The target was a DUF2493 domain-containing protein from Nocardiopsaceae.

Target sequence: MRIIVTGGRHYTDREVVAWELLAIAVQFGPGEHITLVHGDASGADRLAASVAARAGWTTEAHPARWKTEGRAAGPFRNQRMADAGADLCIAFPGGQGTADMVRRAKTAGIPVRLVA

Starting nanobody, numbered sequentially along the chain: ELQLVESGGGLVQAGGSLTVSCAASGFTISSYVMGWSRQAPGKERELVAGIATSGSTYYADTVKGRFTISRDNAKNTLYLQMNSLKPEDTAMYYCARLNIDPGDSWSGLAYWGQGTQVTVSG

The two are predicted to dock like this:
Amino acid sequence: MRIIVTGGRHYTDREVVAWELLAIAVQFGPGEHITLVHGDASGADRLAASVAARAGWTTEAHPARWKTEGRAAGPFRNQRMADAGADLCIAFPGGQGTADMVRRAKTAGIPVRLVA
Amino acid sequence: ELQLVESGGGLVQAGGSLTVSCAASGFTISSYVMGWSRQAPGKERELVAGIATSGSTYYADTVKGRFTISRDNAKNTLYLQMNSLKPEDTAMYYCARLNIDPGDSWSGLAYWGQGTQVTVSG
């Protein structure tokens, strides 16, 4: 199972992140391997990666390539994440980068859960 | 030693109310996100209610407005007040402490009790 996480660079609510990841984990049952896919940004991405790592999930980071892609690095990274595919995208509150990831996930046919 | 012991389950008529309890030992419940999950026969486990360390509460849409989570920190006990019960609420109810320590797959995110059965007859 592959789960994309996105959200704001200033998102800090680790308890909400842990709660939402637990909600997913209980649906898949014991023994299902889960990969948390994230953009390695501060905030939601790193909080989710930290929680997933402690839960024994695999984490898969997709950092933006600022040096080679410049201002387009964020959107290109988000497109690479959508192209790699996932079973769910979870979006925590965020800005334009979060909205971009959500749009690309939807276009790729990936179900999206918006966290309020 | 860490323990979560649920109690208060039973048989109740549709439309009725029931409170289940979870006595915790080995840790202070106010220091953790605590919650309730349920599993009906043949169904996936569902998180139904949670309470953050701050006291903020979370509810599944299926129980929002009908269920209330609370804690008594002096008694180290978690509660779930269930009102307007429906046959669809029939399930084993499990107390949970959100656990961020290393562990196996999904079970590493929470420590679970053994559960208490709630049966709602129509």

Nothing was measured at the bench: the structures and all effects on binding were predictions.

The first trial changed the binder's T to S at position 53, in CDR2, and L to Y at position 109, in CDR3. T53 had hydrogen-bonded to target E15, while L109 had rested against target L22, A55 and W57. Predicted binding was stronger, and the variant became the running best. In a shifted pose, Y109 lay along target L22, A25, V26 and P30, while binder S53 and V33 lost their hold on E15. The broad tyrosine ring may have outweighed those losses, although neither edit was tested alone.

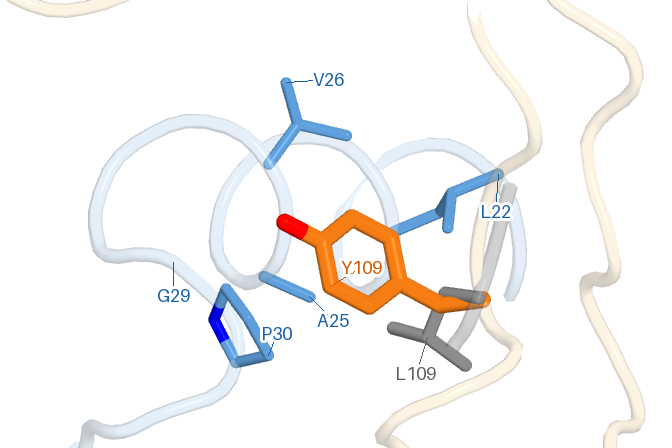
L to Y at position 109 beside target L22, A25, V26 and P30, with the old side chain gray, the new one orange and target residues blue. Here and below, any dashes link polar atoms that lie close in one sampled model; some don't hold up in repeat predictions, and the text doesn't count them.

The second trial made two CDR3 edits, G to A at position 103 and S to T at position 105. G103 had grazed target R54, and S105 had no lasting partner. The pair was expected to reduce affinity and was dropped. Neither new residue settled against the target, and binder S56 gained a hydrogen bond to target E15, so the contacts did not explain the decline.

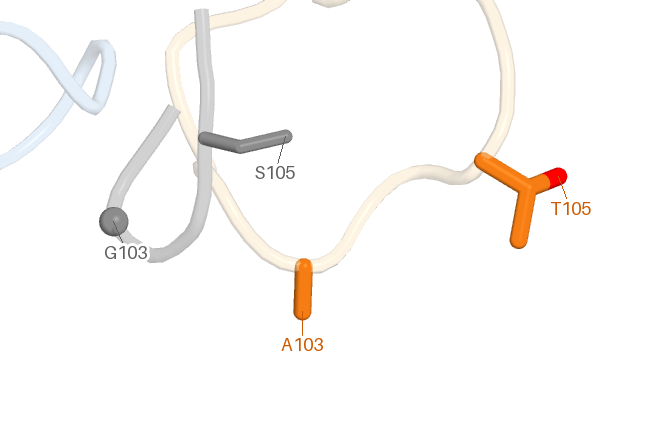
G to A at position 103 and S to T at position 105, with no target residue near enough to draw.

Next, Y to I at position 58 in CDR2 accompanied Y to I at position 109. Y58 had hydrogen-bonded to target E15 and leaned on W19; Y109 had covered target L22, A25, V26 and P30. This was a poorer predicted binder, so both tyrosines stayed. I58 still touched W19 but had no hydroxyl for E15, and I109 exchanged V26 and P30 for target A55. Either loss could have mattered.

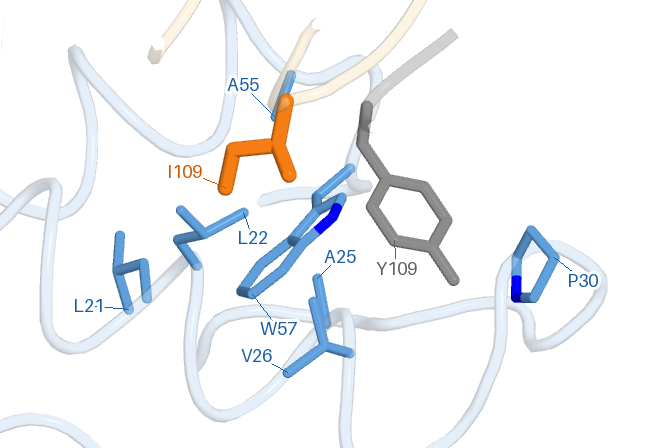
Y to I at position 109 among target L22, A25, V26, P30 and A55.

The fourth trial combined I to V at position 100, G to L at position 103 and W to Y at position 106, all in CDR3. On the target, I100 had touched L22, G103 had brushed R54, and W106 had covered a hydrophobic patch of L22, A25, A55 and W57. Predicted binding was far weaker. V100 moved to R54 and A55, L103 found no stable partner, and Y106 only skimmed target P30. Removing the large indole from the patch was a plausible cause.

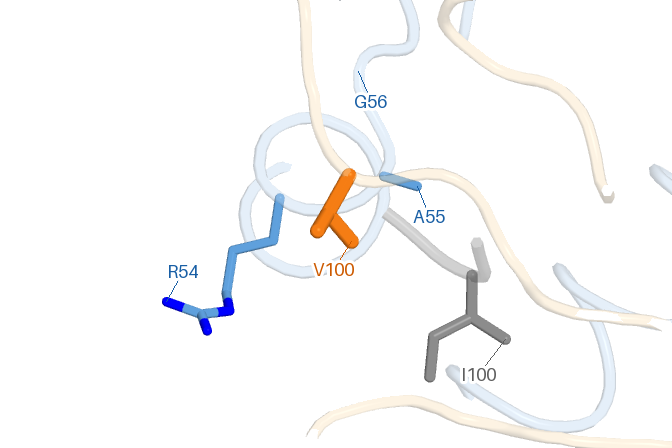
I to V at position 100 near target R54, A55 and G56.

In the fifth trial, G to A at position 50 in CDR2 joined L to A at position 98 in CDR3. G50 had lightly touched target W19, and L98 had packed against target L22. The variant was inferior by the score. Both alanines kept those contacts, but the pose moved, parting binder L47 from target W19 and binder Y109 from target A25. A smaller side chain at 98 may have supported the surrounding packing less well.

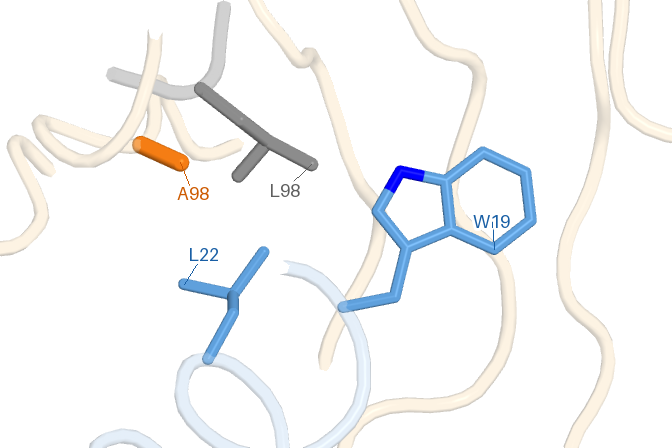
L to A at position 98 beside target W19 and L22.

The sixth trial paired D to E at position 101, a CDR3 site grazing target R54, with Y to L at position 109, where the ring had reached target V26 and P30. The design was predicted to bind more weakly. E101 still only grazed R54, while the pose shifted and L109 returned to the patch around target L22, A55 and W57. This suggested that tyrosine had contributed to the first trial's gain.

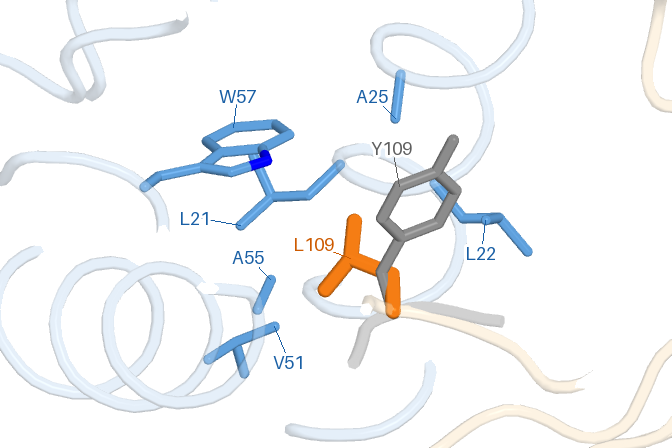
Y to L at position 109 with target L21, L22, A25, A55 and W57.

The seventh trial edited CDR2, with S to R at position 54 and Y to N at position 58. S54 had scarcely met target E15, whereas Y58 had engaged both E15 and W19. Predicted binding was weaker, leaving the first trial's design as the running best. R54 of the binder formed salt bridges with target D13 and E15, but N58 retained only W19. The new charge pairs apparently did not repay the loss of the tyrosine.

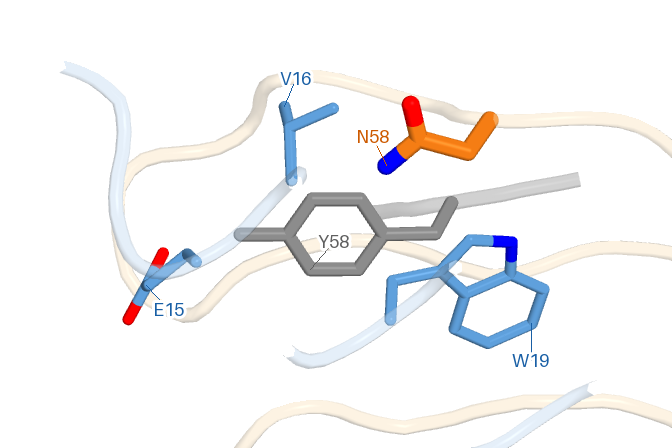
Y to N at position 58 near target E15, V16 and W19.

The eighth trial brought G to W at position 50, S to R at position 56 and Y to I at position 109. In CDR2, G50 and S56 had brushed target W19 and E15, respectively; Y109 had spanned target L22, A25, V26 and P30. The result was a far poorer predicted binder. No reliable pose emerged, so new contacts could not be assigned. Crowding by a tryptophan in a glycine's place was one possibility.

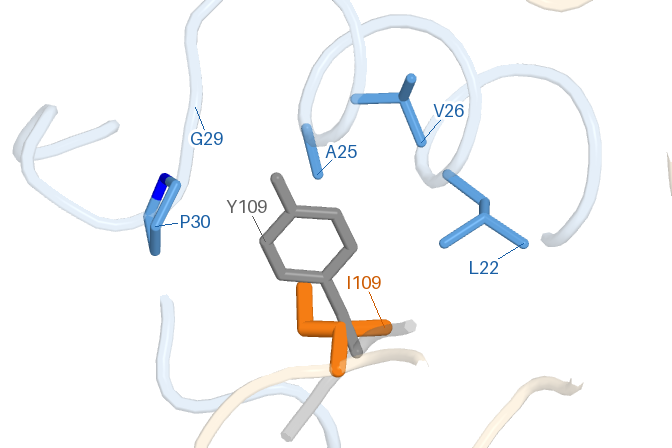
Y to I at position 109, laid onto the earlier pose beside target L22, A25, V26 and P30.

The ninth trial introduced A to R at position 52 in CDR2 and P to D at position 102 in CDR3. A52 had made no persistent contact, and P102 had skimmed target R54 and A55. These edits were expected to enhance affinity, and both entered the running best. With the pose adjusted, R52 formed a salt bridge with target E15 and packed against W19. Binder S56 also hydrogen-bonded to E15, although Y109 left target A25. Since D102 had no steady partner, arginine was the likelier contributor, its charged tip suiting a carboxylate and its long side chain the neighbouring indole.

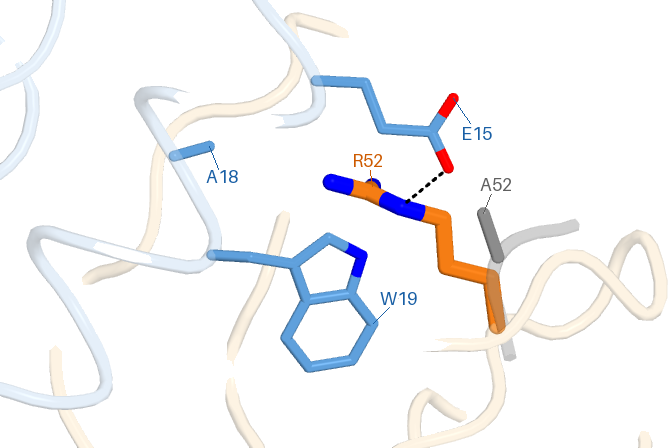
A to R at position 52 with target E15, A18 and W19.

The tenth trial made S to E at position 105, W to I at position 106 and Y to F at position 109. S105 had grazed target R54, W106 had covered the hydrophobic patch, and Y109 had rested on target P30. Predicted binding weakened. Neither E105 nor I106 held a contact, and F109 took over the patch as the binder shifted. Framework E44 lost its hydrogen bond to target Q27, and R52 left target W19. Filling the patch from position 109 seemed to cost contacts elsewhere.

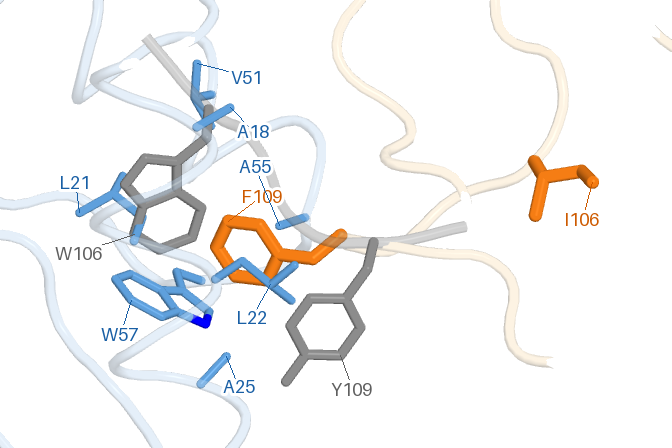
Y to F at position 109 and W to I at position 106, with target L21, L22, A25, V51, A55 and W57.

In the eleventh trial, I to W at position 100 came with Y to I at position 109. The old residues had touched target L22 and P30, respectively. The variant was predicted to bind much more weakly. W100 lay against target R14, E15 and A18, while I109 entered the hydrophobic patch and binder E44 lost target Q27. The altered pose and the indole's partly charged surroundings were both possible liabilities.

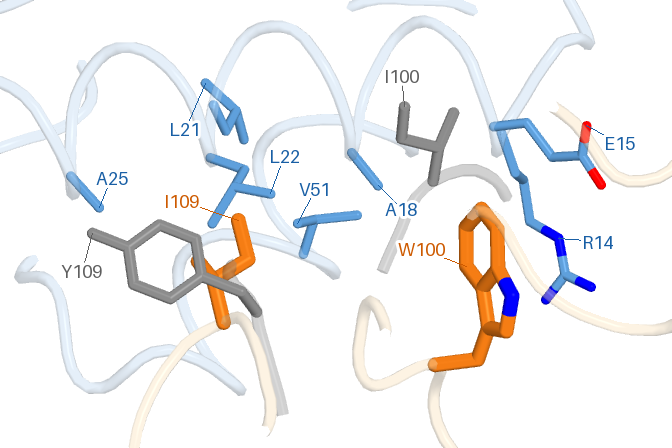
I to W at position 100 and Y to I at position 109, near target R14, E15, A18, L21 and L22.

The twelfth trial combined R to Q at position 52 with Y to F at position 109. R52 had held target E15 and W19, and Y109 had touched target P30. By the score, this design was far inferior. Neutral Q52 only brushed target D13, E15 and V16, and F109 again moved into the patch. The shifted binder also lost the salt bridge from its framework D61 to target R113. New hydrogen bonds from binder S53 to E15 apparently could not compensate.

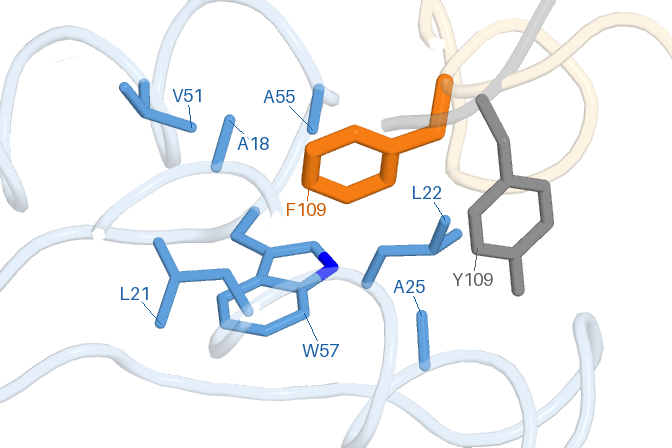
Y to F at position 109 among target L21, L22, A25, V51, A55 and W57.

The thirteenth trial tried R to H at position 52, Y to M at position 58 and D to F at position 104. R52 had paired with target E15, both R52 and Y58 had touched target W19, and D104 in CDR3 had lacked a regular partner. The combination was expected to reduce affinity. H52 hydrogen-bonded to E15, M58 touched target E15, V16 and W19, and F104 reached target A25 and A55. However, the pose changed and binder W106 lost target L22 and A55. The added packing probably displaced existing packing while the salt bridge went unreplaced.

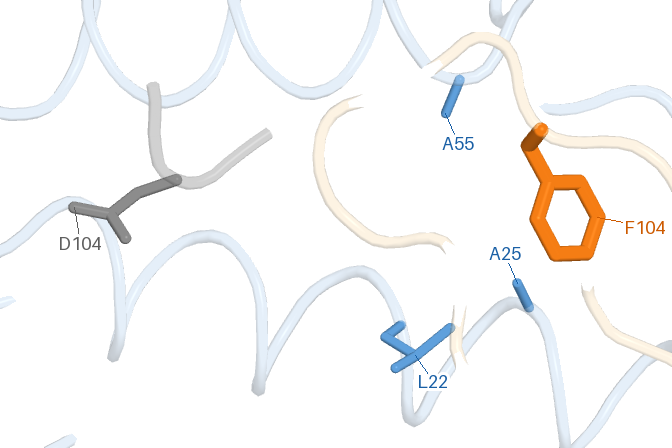
D to F at position 104 beside target L22, A25 and A55.

The fourteenth trial made S to D at position 105, which had lightly met target R54, and Y to L at position 109, which had rested on target P30. Predicted binding was much weaker, and the ninth trial's design remained the running best. D105 made no lasting contact, while L109 turned to target L21, L22 and A55, and binder E44 again lost target Q27. Purely hydrophobic residues at 109 seemed to be drawn into the patch, whereas tyrosine's hydroxyl may have favored its rim.

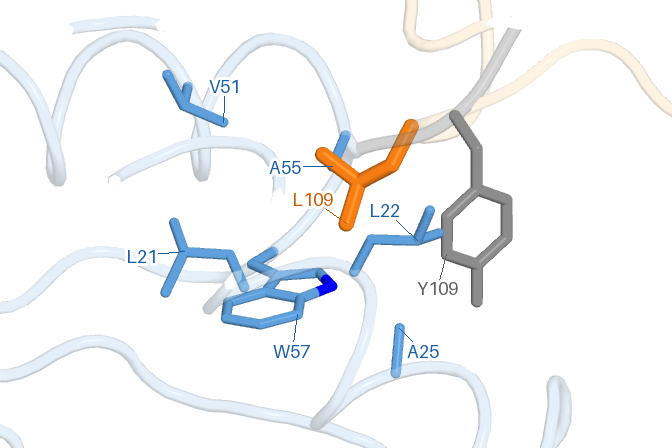
Y to L at position 109 with target L21, L22 and A55.

The fifteenth trial changed CDR3 by I to F at position 100, S to K at position 107 and G to N at position 108. Of the old residues, only I100 had a steady contact, with target L22. The variant was predicted to bind more tightly and became the running best. F100 spread across target L21, L22, A25, V51, A55 and W57. Binder W106 gave up L22 and A25, while Y109 regained A25. The phenyl ring probably helped by filling the patch without moving the binder, though indirect effects of K107 and N108, which stayed unengaged, could not be excluded.

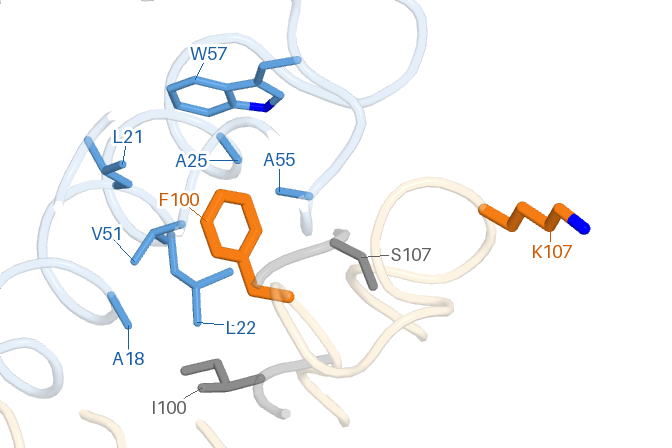
I to F at position 100 and S to K at position 107, with target L21, L22, A25, V51, A55 and W57.

The sixteenth trial comprised R to S at position 52, D to L at position 101 and S to R at position 105. R52 had gripped target E15 and W19, and S105 had skimmed target R54 and A55. D101 by then had a salt bridge to target R14 and a backbone hydrogen bond to R54. A poorer predicted binder resulted. S52 and L101 lost those contacts, and R105 merely grazed A55. Losing the charge pairs was the likely reason, despite a restored hydrogen bond from binder Y58 to E15.

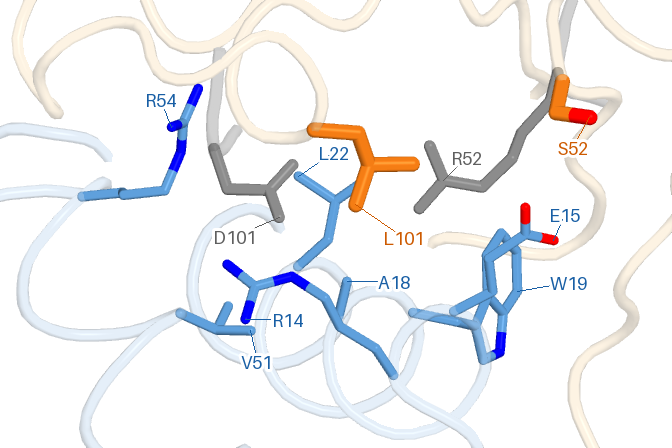
D to L at position 101 and R to S at position 52, near target R14, E15, W19 and R54.

In the seventeenth trial, S to G at position 56 accompanied F to L at position 100. S56 had hydrogen-bonded to target E15, and F100 had filled the hydrophobic patch. The edits were expected to reduce affinity sharply. G56 had no hydroxyl to offer, and L100 reached only target L22, although binder W106 recovered target A25 and W57. Like isoleucine before it, leucine appeared unable to match the ring's coverage, but the lost hydrogen bond may also have counted.

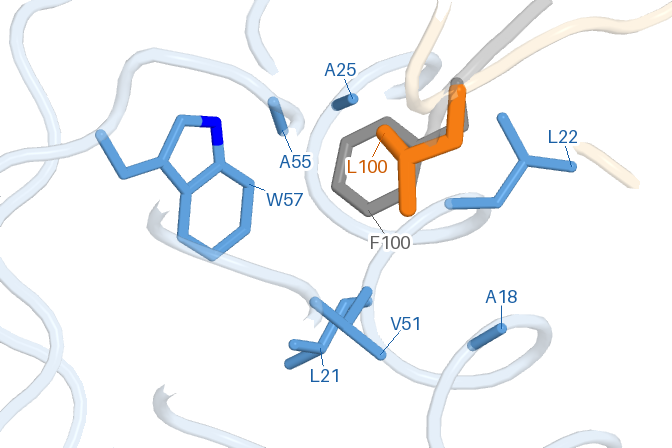
F to L at position 100 among target L21, L22, A25, V51, A55 and W57.

The eighteenth trial rewrote a stretch of CDR2 with S to Y at position 56, T to M at position 57 and Y to K at position 58. S56 had bonded to target E15, while T57 had brushed target W19 and Y58 had leaned on it. Predicted binding was far weaker, and the edits were discarded. Y56 touched E15 without a hydrogen bond, M57 had no stable contact, and K58 lay against W19. Binder V33 and R52 both lost their packing on W19, suggesting that the new side chains had disturbed their neighbours.

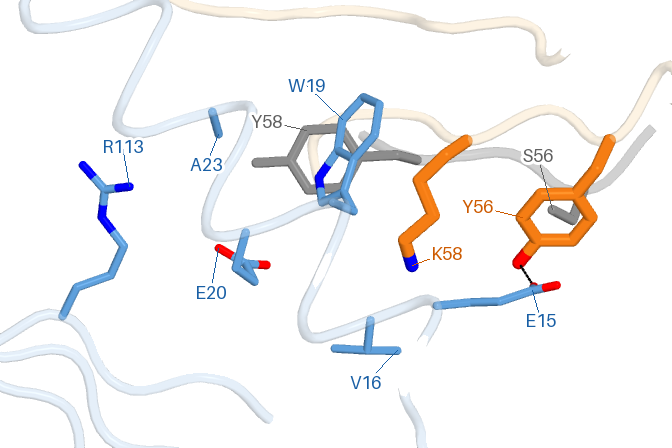
S to Y at position 56 and Y to K at position 58, near target E15, V16, W19 and E20.

The best design overall came from the fifteenth trial and was a far better predicted binder than the start. It carried R52, S53, F100, D102, K107, N108 and Y109.

Final sequence: ELQLVESGGGLVQAGGSLTVSCAASGFTISSYVMGWSRQAPGKERELVAGIRSSGSTYYADTVKGRFTISRDNAKNTLYLQMNSLKPEDTAMYYCARLNFDDGDSWKNYAYWGQGTQVTVSG

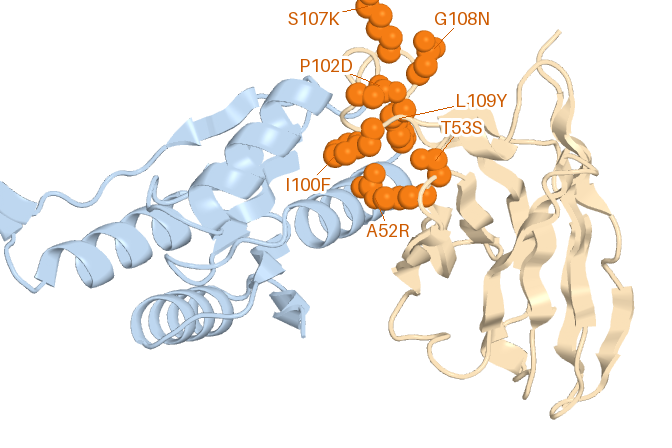
The whole final complex, with the target pale blue, the binder pale orange and side chains that differ from the start as orange spheres.

The predictions favored a binder that covered this target's hydrophobic helical surface and paired with the charges around it. In CDR3, that meant phenylalanine at 100 in the patch around target L22, A55 and W57, supported by L98 and W106. Tyrosine suited 109, where it lay over target V26, G29 and P30 and hydrogen-bonded to the backbone of A25. In CDR2, they favored arginine at 52, a small hydrogen-bonding residue at 56 and tyrosine at 58, gathered around target E15 and W19 with V33 of CDR1. Binder D101, D61 and E44 supplied polar links to target R14, R113 and Q27, respectively, while framework R45 and L47 covered target V26. Designs fared worse when they put a purely hydrophobic residue at 109, shrank 98, 100 or 106, or gave up R52 or Y58, even where new contacts appeared. Because every trial combined edits, each of these preferences remained an inference.